# Tuning an antibody Fv against a PepSY domain protein

The target is a PepSY domain-containing protein from Alphaproteobacteria, and the sequence shown may be just one domain of it.

Target sequence: MRKFALIALMAFATPALAEDVTMDSILGTTMQEVQASLTAMGYEVRKAEMEDGMIEVYFVRDGKMGEVYVNPQTGVVTKLELKS

The binder is an antibody Fv, numbered sequentially along each chain.

Starting design: VH: EVKLHQSGAELVNPGASVKISCKAPGYNFGNTYIEWVKQRPGHGLEWIGEINTDYGSTNYNEKFKDKATFTADTSSNTAYMQLSSLTSDDSAVYYCAKGIYRYWGQGTTVTVSS VL: DIELTQSPSSMYASLGERVTITCKASQDILGFLNWFQQKPGKSPKTLIYHSSSLADGVPSRFSGSGSGQDYSLIISSLEFEDMGIYYCLQHYSIPYTFGGGTKLELK

Predicted complex (target, then binder):
Amino acid sequence: MRKFALIALMAFATPALAEDVTMDSILGTTMQEVQASLTAMGYEVRKAEMEDGMIEVYFVRDGKMGEVYVNPQTGVVTKLELKS
Amino acid sequence: EVKLHQSGAELVNPGASVKISCKAPGYNFGNTYIEWVKQRPGHGLEWIGEINTDYGSTNYNEKFKDKATFTADTSSNTAYMQLSSLTSDDSAVYYCAKGIYRYWGQGTTVTVSS
Amino acid sequence: DIELTQSPSSMYASLGERVTITCKASQDILGFLNWFQQKPGKSPKTLIYHSSSLADGVPSRFSGSGSGQDYSLIISSLEFEDMGIYYCLQHYSIPYTFGGGTKLELK
């Protein structure tokens, strides 16, 4: 008699389908909104500050750092750097 | 153009306090981190800590938490570091920096007479 | 605390030579590493941020590379004005820490 109890092996976590920040992203017009948007996308925010009139945020996900600049008037990403 | 300007050199007696200023004249200083760094002659650089200029939140290097106190005045675009209970080990050049060290102040020399 | 070990502690190099200075972290710092140059009696000047991003106004002969624990500053062709002491800094985890410095002198 064979048992069809392979569900436990199929319970391995699937790869997280992380939402990626891109140059098209709209993250928010305030420091708090931008940080919240990145957190909701699965990023860990490391530091956020104003730099040259832009919202600048450093973040990490899956052991990789990144940096984003956001225009506080539009909420749109104006610069993005992702380390591989 | 943002430039950081620090207060002038200090010659002080042991046990005194000193307050060093760091200013970005003419431009918005808000919601940024100001880093404070110590350099002794013949030694490297030591991070003292940082302050967020709007929220006033601080992170101190544990080594300096009983030595240094940070404040900021957003209306004057100025950050301050007070050093207390000065000893000869506190004789050093002290720097402020901004923008994750993109911009540095010119340094403030503190000399504690012995 | 994260220790940064710079190598070499001092060196001589000739004009036009390719120079490499290394910084090894005691743990993975995910590229949160900056490079500075300091000349005698002057404040530090930022050369590289985020391990590899060239700071504004810095000559393109300077570059940075590395990941994890191992980082390098490279001067592709040494110039006379490149004399000084070079420092690395990690800003991954508080307390932020600096390397011990590398003194670069011309032959």

The site lies mostly on the target's strands, where basic Arg46, Lys47 and Lys83 and acidic Glu49, Glu51, Glu56, Glu67 and Glu81 accompany the less polar Tyr58, Val60 and Met65. All structures and binding effects here are computed, not measured. Each variant is built on the current lead, the best design so far, and compared with it.

## The VH loops near Lys47

What happens when VH E50Y is combined with VH Y55F? Predicted binding is greatly reduced, and both are dropped. In the lead, VH Glu50 forms a salt bridge with target Lys47, while VH Tyr55 has no consistent contact. The variant cannot be placed reliably. Losing the charge pair is a plausible cause, though neither mutation is tested alone.

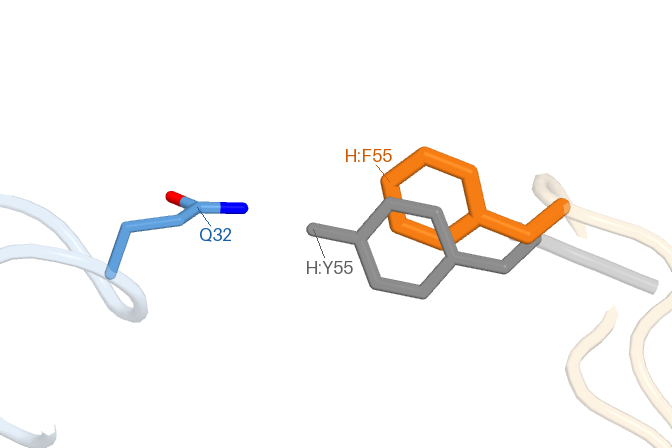
VH Y55F near target Gln32, overlaid on the lead's pose, with the old side chain gray, the new one orange and target residues blue. The close-ups each come from a single predicted structure, whose polar contacts are dashed; the text follows the consensus of the predictions, so the two can differ.

How about VH E50A, VH Y103A and VL S51D? Predicted affinity is much lower, and the lead stands. VH Tyr103 only grazes target Glu51 and Asp52, as VL Ser51 does target Lys83. The clearest contact removed is again the bridge to Lys47, but with no dependable pose, suspicion is all this supports.

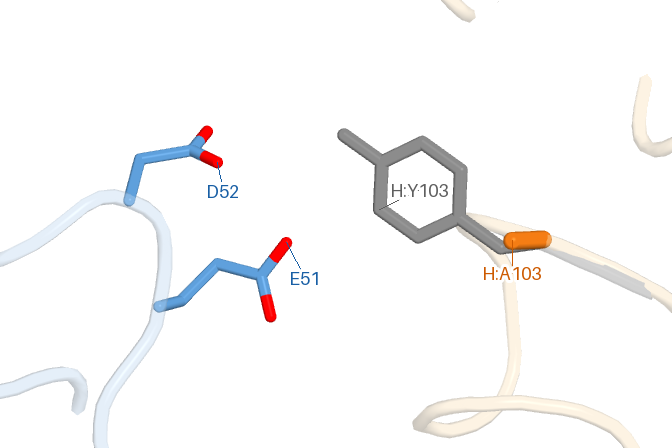
VH Y103A near target Glu51 and Asp52, overlaid on the lead's pose.

## The light-chain edge and its neighbors

What does VL L30V do alone? Predicted binding is improved, and this becomes the current lead. Leucine rests against target Val60 and Gly63; valine keeps both and adds Lys64. The shorter, branched side chain may let the loop settle closer.

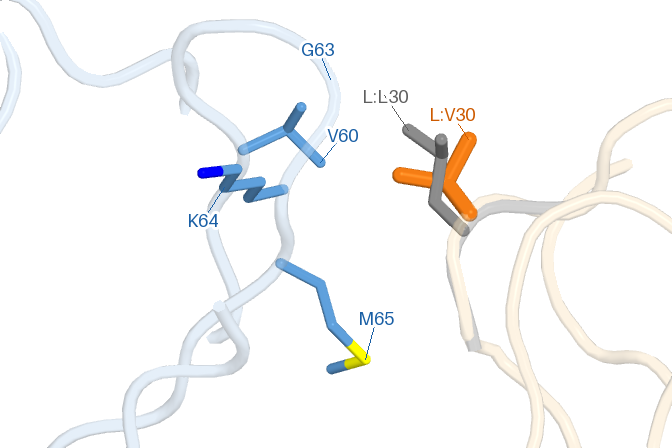
VL L30V with target Val60, Gly63, Lys64 and Met65.

And VL G31S, next door? The predicted effect is positive, so serine is carried forward. Glycine hardly reaches target Met65, whereas serine packs against it. A small side chain probably fills spare room and may also steady the loop.

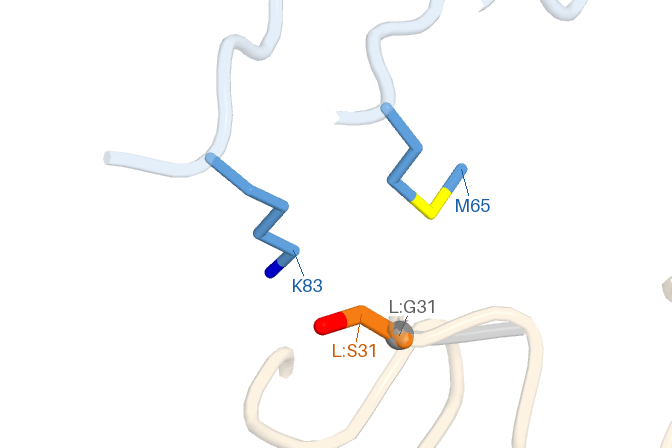
VL G31S with target Met65 and Lys83.

How does the lead take VH T32N, VH G99R and VL S31R? The set is computed to be highly unfavorable and is discarded. Beforehand, VH Thr32 hydrogen-bonds to target Glu49, VH Gly99 skims Glu49 and Glu51, and VL Ser31 meets Met65. Afterward, no trustworthy pose emerges. Arginine might seem to suit nearby glutamates, but both arginines replace very small residues and may not fit.

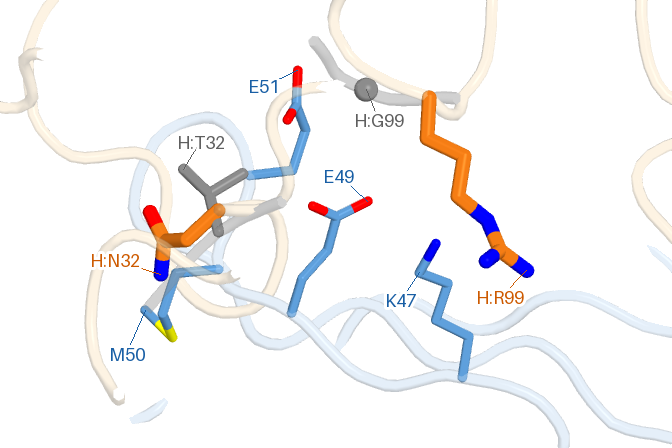
VH G99R and T32N near target Lys47, Glu49, Met50 and Glu51, overlaid on the lead's pose.

What if the only mutation is VL S53F? Predicted affinity is far lower, so serine stays. Its hydroxyl hydrogen-bonds to target Glu81 and Lys83, and the phenylalanine variant has no reliable placement. A bulky nonpolar ring cannot make those bonds and likely crowds this charged corner.

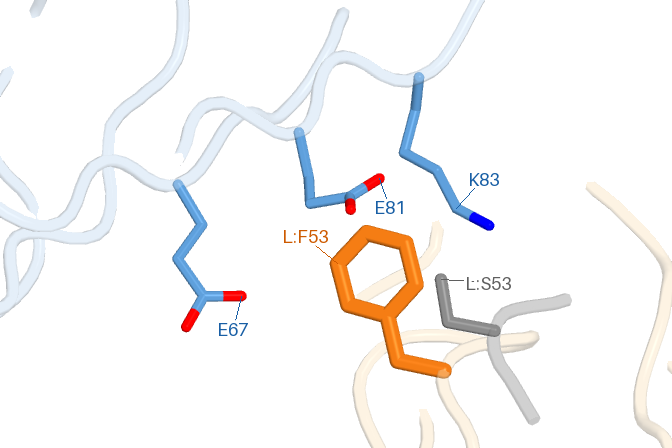
VL S53F with target Glu67, Glu81 and Lys83.

## Charged and aromatic contacts across both chains

What comes of VH Y33E, VL H50D and VL Y92D? Predicted binding is reduced, and none is kept. VL Asp92 trades packing and a backbone hydrogen bond with target Arg46 for a salt bridge. VH Glu33 retains the Lys47 contact and the backbone bond to target Glu49, but stops packing against Glu49. VL His50 hydrogen-bonds to target Glu67, whereas aspartate puts a like charge beside it and bonds to Tyr58.

Elsewhere, VH Arg102 gains bonds to target Tyr58 and Glu67, VL Phe32 reaches Tyr58, and VL Ser31 leaves Met65. Repulsion and lost packing may outweigh the new salt bridges.

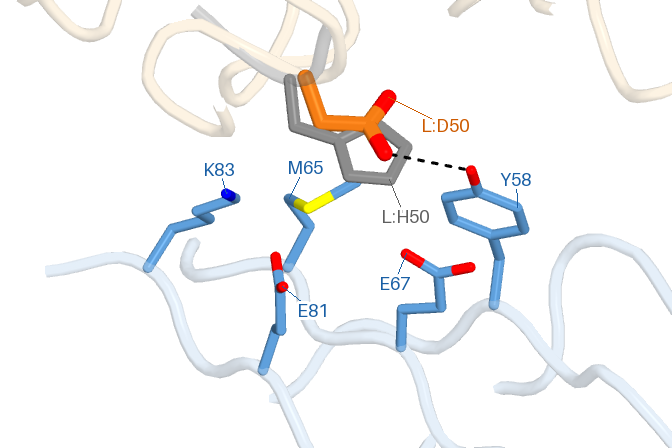
VL H50D with target Tyr58, Met65, Glu67, Glu81 and Lys83.

Where do VH N31Y, VH R102D and VL Y96L lead? The predicted effect is strongly negative, and the lead is retained. VH Asn31 lies against target Met31 and Met50, pairing backbones with the latter. VH Arg102 hydrogen-bonds to target Tyr69, and VL Tyr96 to Lys47. The variant's pose is uncertain. Reversing the charge of Arg102 near target Glu56 and Glu67 is one possible culprit.

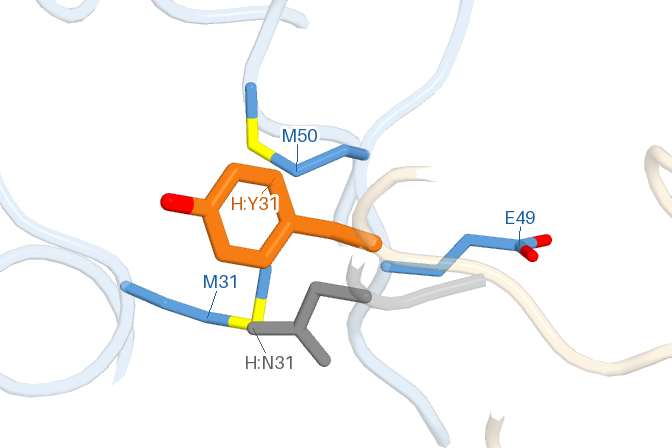
VH N31Y near target Met31, Glu49 and Met50, overlaid on the lead's pose.

What about pairing VL S52D with VL Y92W? Predicted affinity is higher, and both enter the current lead. VL Asp52 turns serine's hydrogen bond with target Lys83 into a salt bridge, despite sitting near Glu81. VL Trp92 preserves tyrosine's packing and backbone bond with target Arg46, and its larger ring also covers Val60. Either or both could explain the gain.

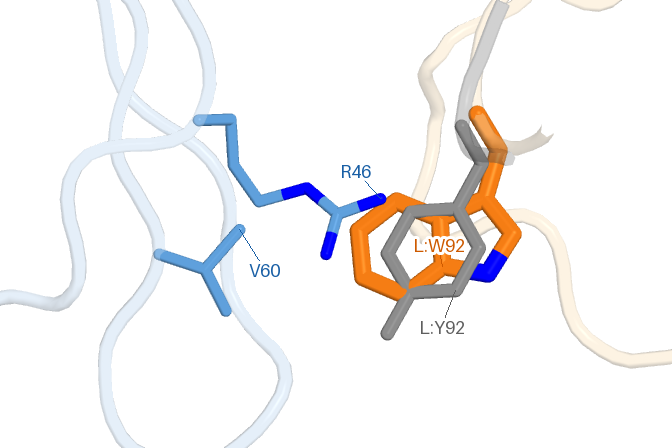
VL Y92W with target Arg46 and Val60.

## Around Tyr58 and the strands beside it

What is the effect of VH I100V? Predicted binding is essentially unchanged, so isoleucine remains. It touches target Lys47 and Tyr58, while valine touches only Tyr58. The extra reach toward Lys47 seems to add little.

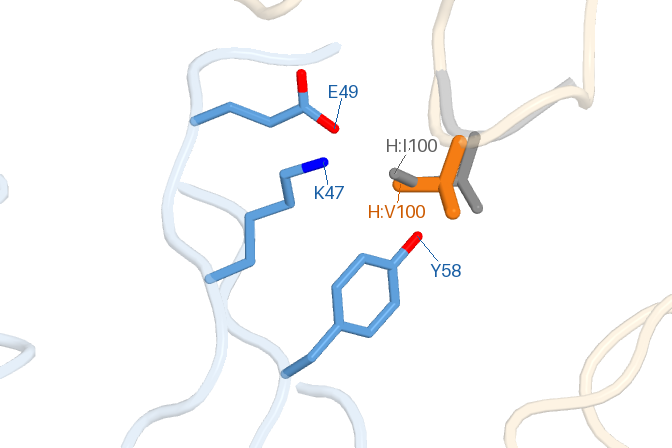
VH I100V with target Lys47, Glu49 and Tyr58.

How do VH Y33R, I100L and Y103F fare together? They are computed to be very unfavorable and are left behind. In the lead, VH Tyr33 lies on target Lys47 and Glu49, Ile100 meets Lys47 and Tyr58, and Tyr103 hydrogen-bonds to target Asp52. No convincing pose is found for the variant. Arginine could repel Lys47, though leucine's different shape or the missing hydroxyl may also matter.

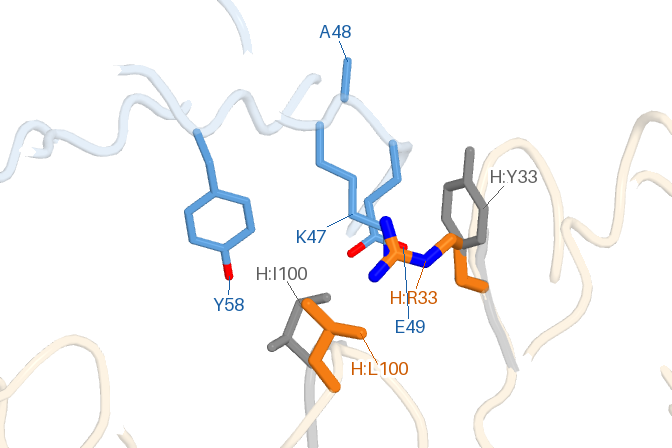
VH Y33R and I100L near target Lys47, Ala48, Glu49 and Tyr58, overlaid on the lead's pose.

What follows from VH T32N, VL H50Y and VL Y96F? Predicted binding is sharply reduced, and the lead holds. VH Asn32 touches target Glu49 without threonine's hydrogen bond. VL Tyr50 keeps histidine's contacts with target Tyr58, Met65 and Lys83 but loses Glu67. VL Phe96 lacks the hydroxyl that bonds to target Lys47. VH Tyr103 gains a bond to target Glu51, while VH Tyr33 stops packing on Glu49. The polar losses may add up, but their shares are unknown.

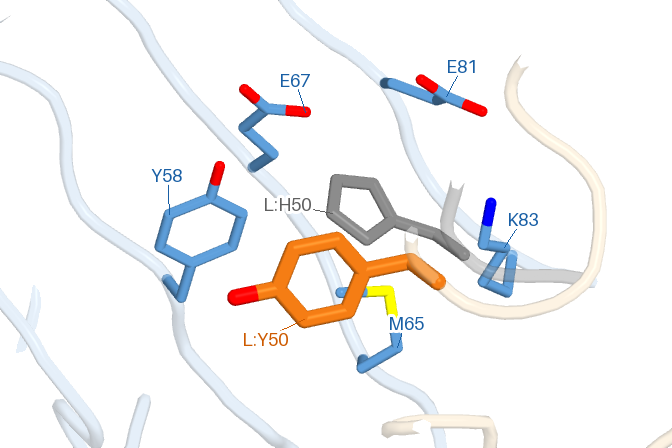
VL H50Y with target Tyr58, Met65, Glu67, Glu81 and Lys83.

What if VL F32Y accompanies VL W92Q? Predicted affinity is much lower, and neither is adopted. VL Phe32 and Trp92 both cover target Arg46 and Val60, with Phe32 also on Met65. The variant binds in a shifted pose: Tyr32 meets target Gly53, Met54, Asn71 and Thr78, and Gln92 makes a backbone bond to Asn71. VH Asn31 and Tyr33 lose their backbone bonds to the target. The original ring pair probably helps hold the Fv in place.

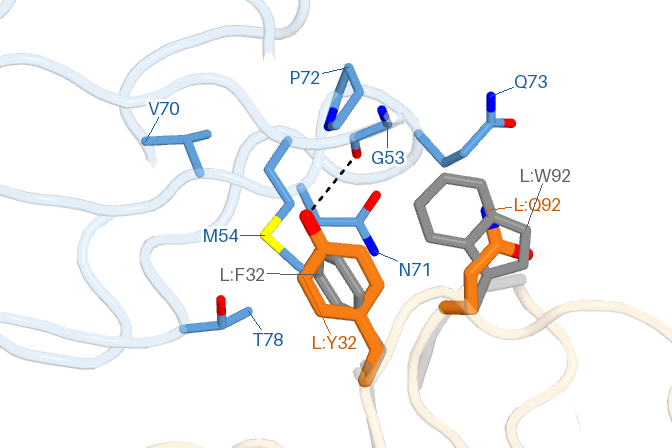
VL F32Y and W92Q with target Gly53, Met54, Asn71 and Thr78, the earlier binder overlaid on the variant's pose.

What results from VH T32V, N52Q and I100A? The predicted effect is positive, and all three join the current lead. VH Val32 gives up the hydrogen bond to target Glu49 and only brushes Glu49 and Met50. VH residue 52 has no consistent contact before or after. VH Ala100 keeps target Tyr58 but lets go of Lys47. VH Tyr103 gains a bond to target Glu51, and VL Tyr96 loses its bond to Lys47. These contacts do not readily explain the gain, but they suggest the Thr32 and Tyr96 bonds are dispensable here.

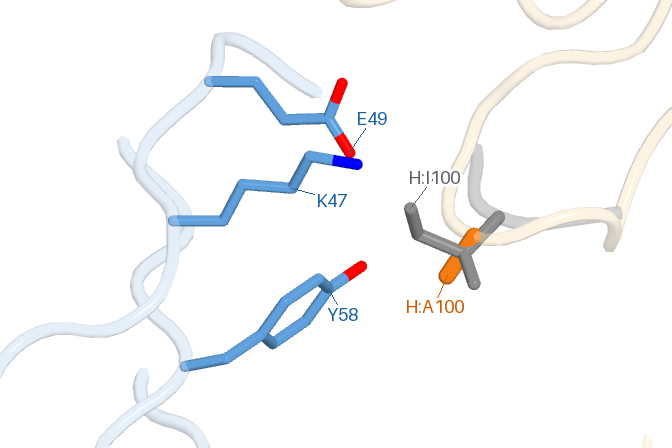
VH I100A with target Lys47, Glu49 and Tyr58.

## The flanks of the site

And what of VH Y27F, VH E50P and VL S53A? Predicted binding is heavily reduced, so the set is rejected. VH Tyr27 only skirts target Asp52, but VH Glu50 bridges to Lys47 and VL Ser53 bonds to Lys83. The variant yields no reliable pose. Neither replacement can make those polar contacts, and proline may also distort the backbone.

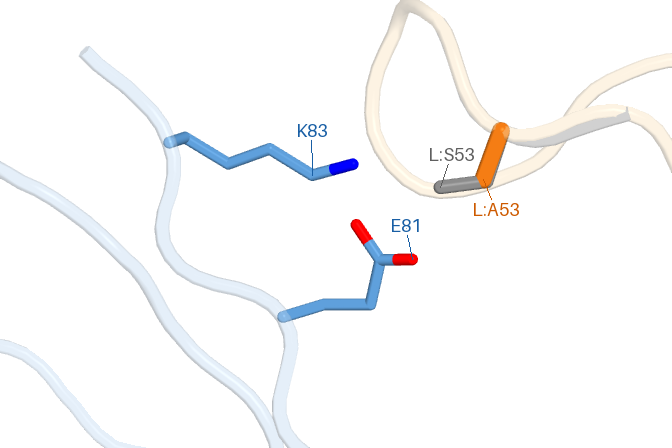
VL S53A near target Glu81 and Lys83, overlaid on the lead's pose.

## What this target wants

The best design carries VH T32V, N52Q and I100A with VL L30V, G31S, S52D and Y92W. Its predicted affinity is much higher than the starting design's, and its interface is modelled with confidence.

Final design: VH: EVKLHQSGAELVNPGASVKISCKAPGYNFGNVYIEWVKQRPGHGLEWIGEIQTDYGSTNYNEKFKDKATFTADTSSNTAYMQLSSLTSDDSAVYYCAKGAYRYWGQGTTVTVSS VL: DIELTQSPSSMYASLGERVTITCKASQDIVSFLNWFQQKPGKSPKTLIYHSDSLADGVPSRFSGSGSGQDYSLIISSLEFEDMGIYYCLQHWSIPYTFGGGTKLELK

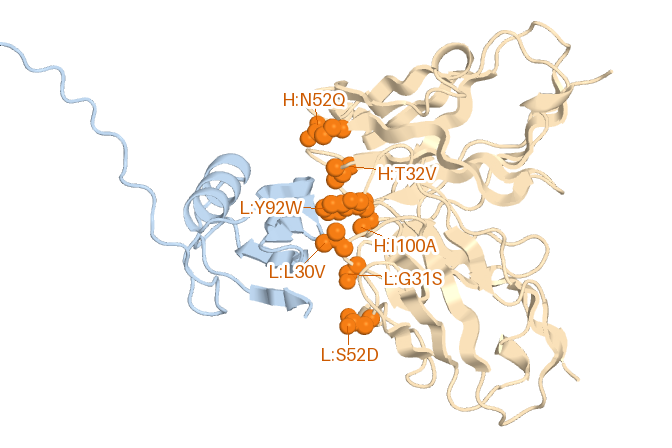
The whole final complex, with the target pale blue, the binder pale orange and side chains that differ from the start as orange spheres.

The predictions favor nonpolar cover over target Arg46, Tyr58, Val60 and Met65, supplied by the rings of VL Phe32 and Trp92, with compact VL Val30 and Ser31 at the edge. A small side chain at VH 100 appears sufficient against Tyr58.

Around that patch, they favor matched polar partners. VH Glu35 and Glu50 pair with target Lys47, VH Lys98 with Glu51, and VH Arg102 with Glu56. VL His50 bonds to target Glu67, while VL Asp52 and Ser53 engage Lys83. VH Asn31 and Tyr33 add backbone bonds to target Met50 and Glu49.

They disfavor a bulky ring at VL 53. On weaker evidence, because these mutations come in groups, they also argue against replacing VH Glu50, placing acids at VL 50 or VH 102, putting arginine into small slots, and making the VL 32 and 92 pair more polar.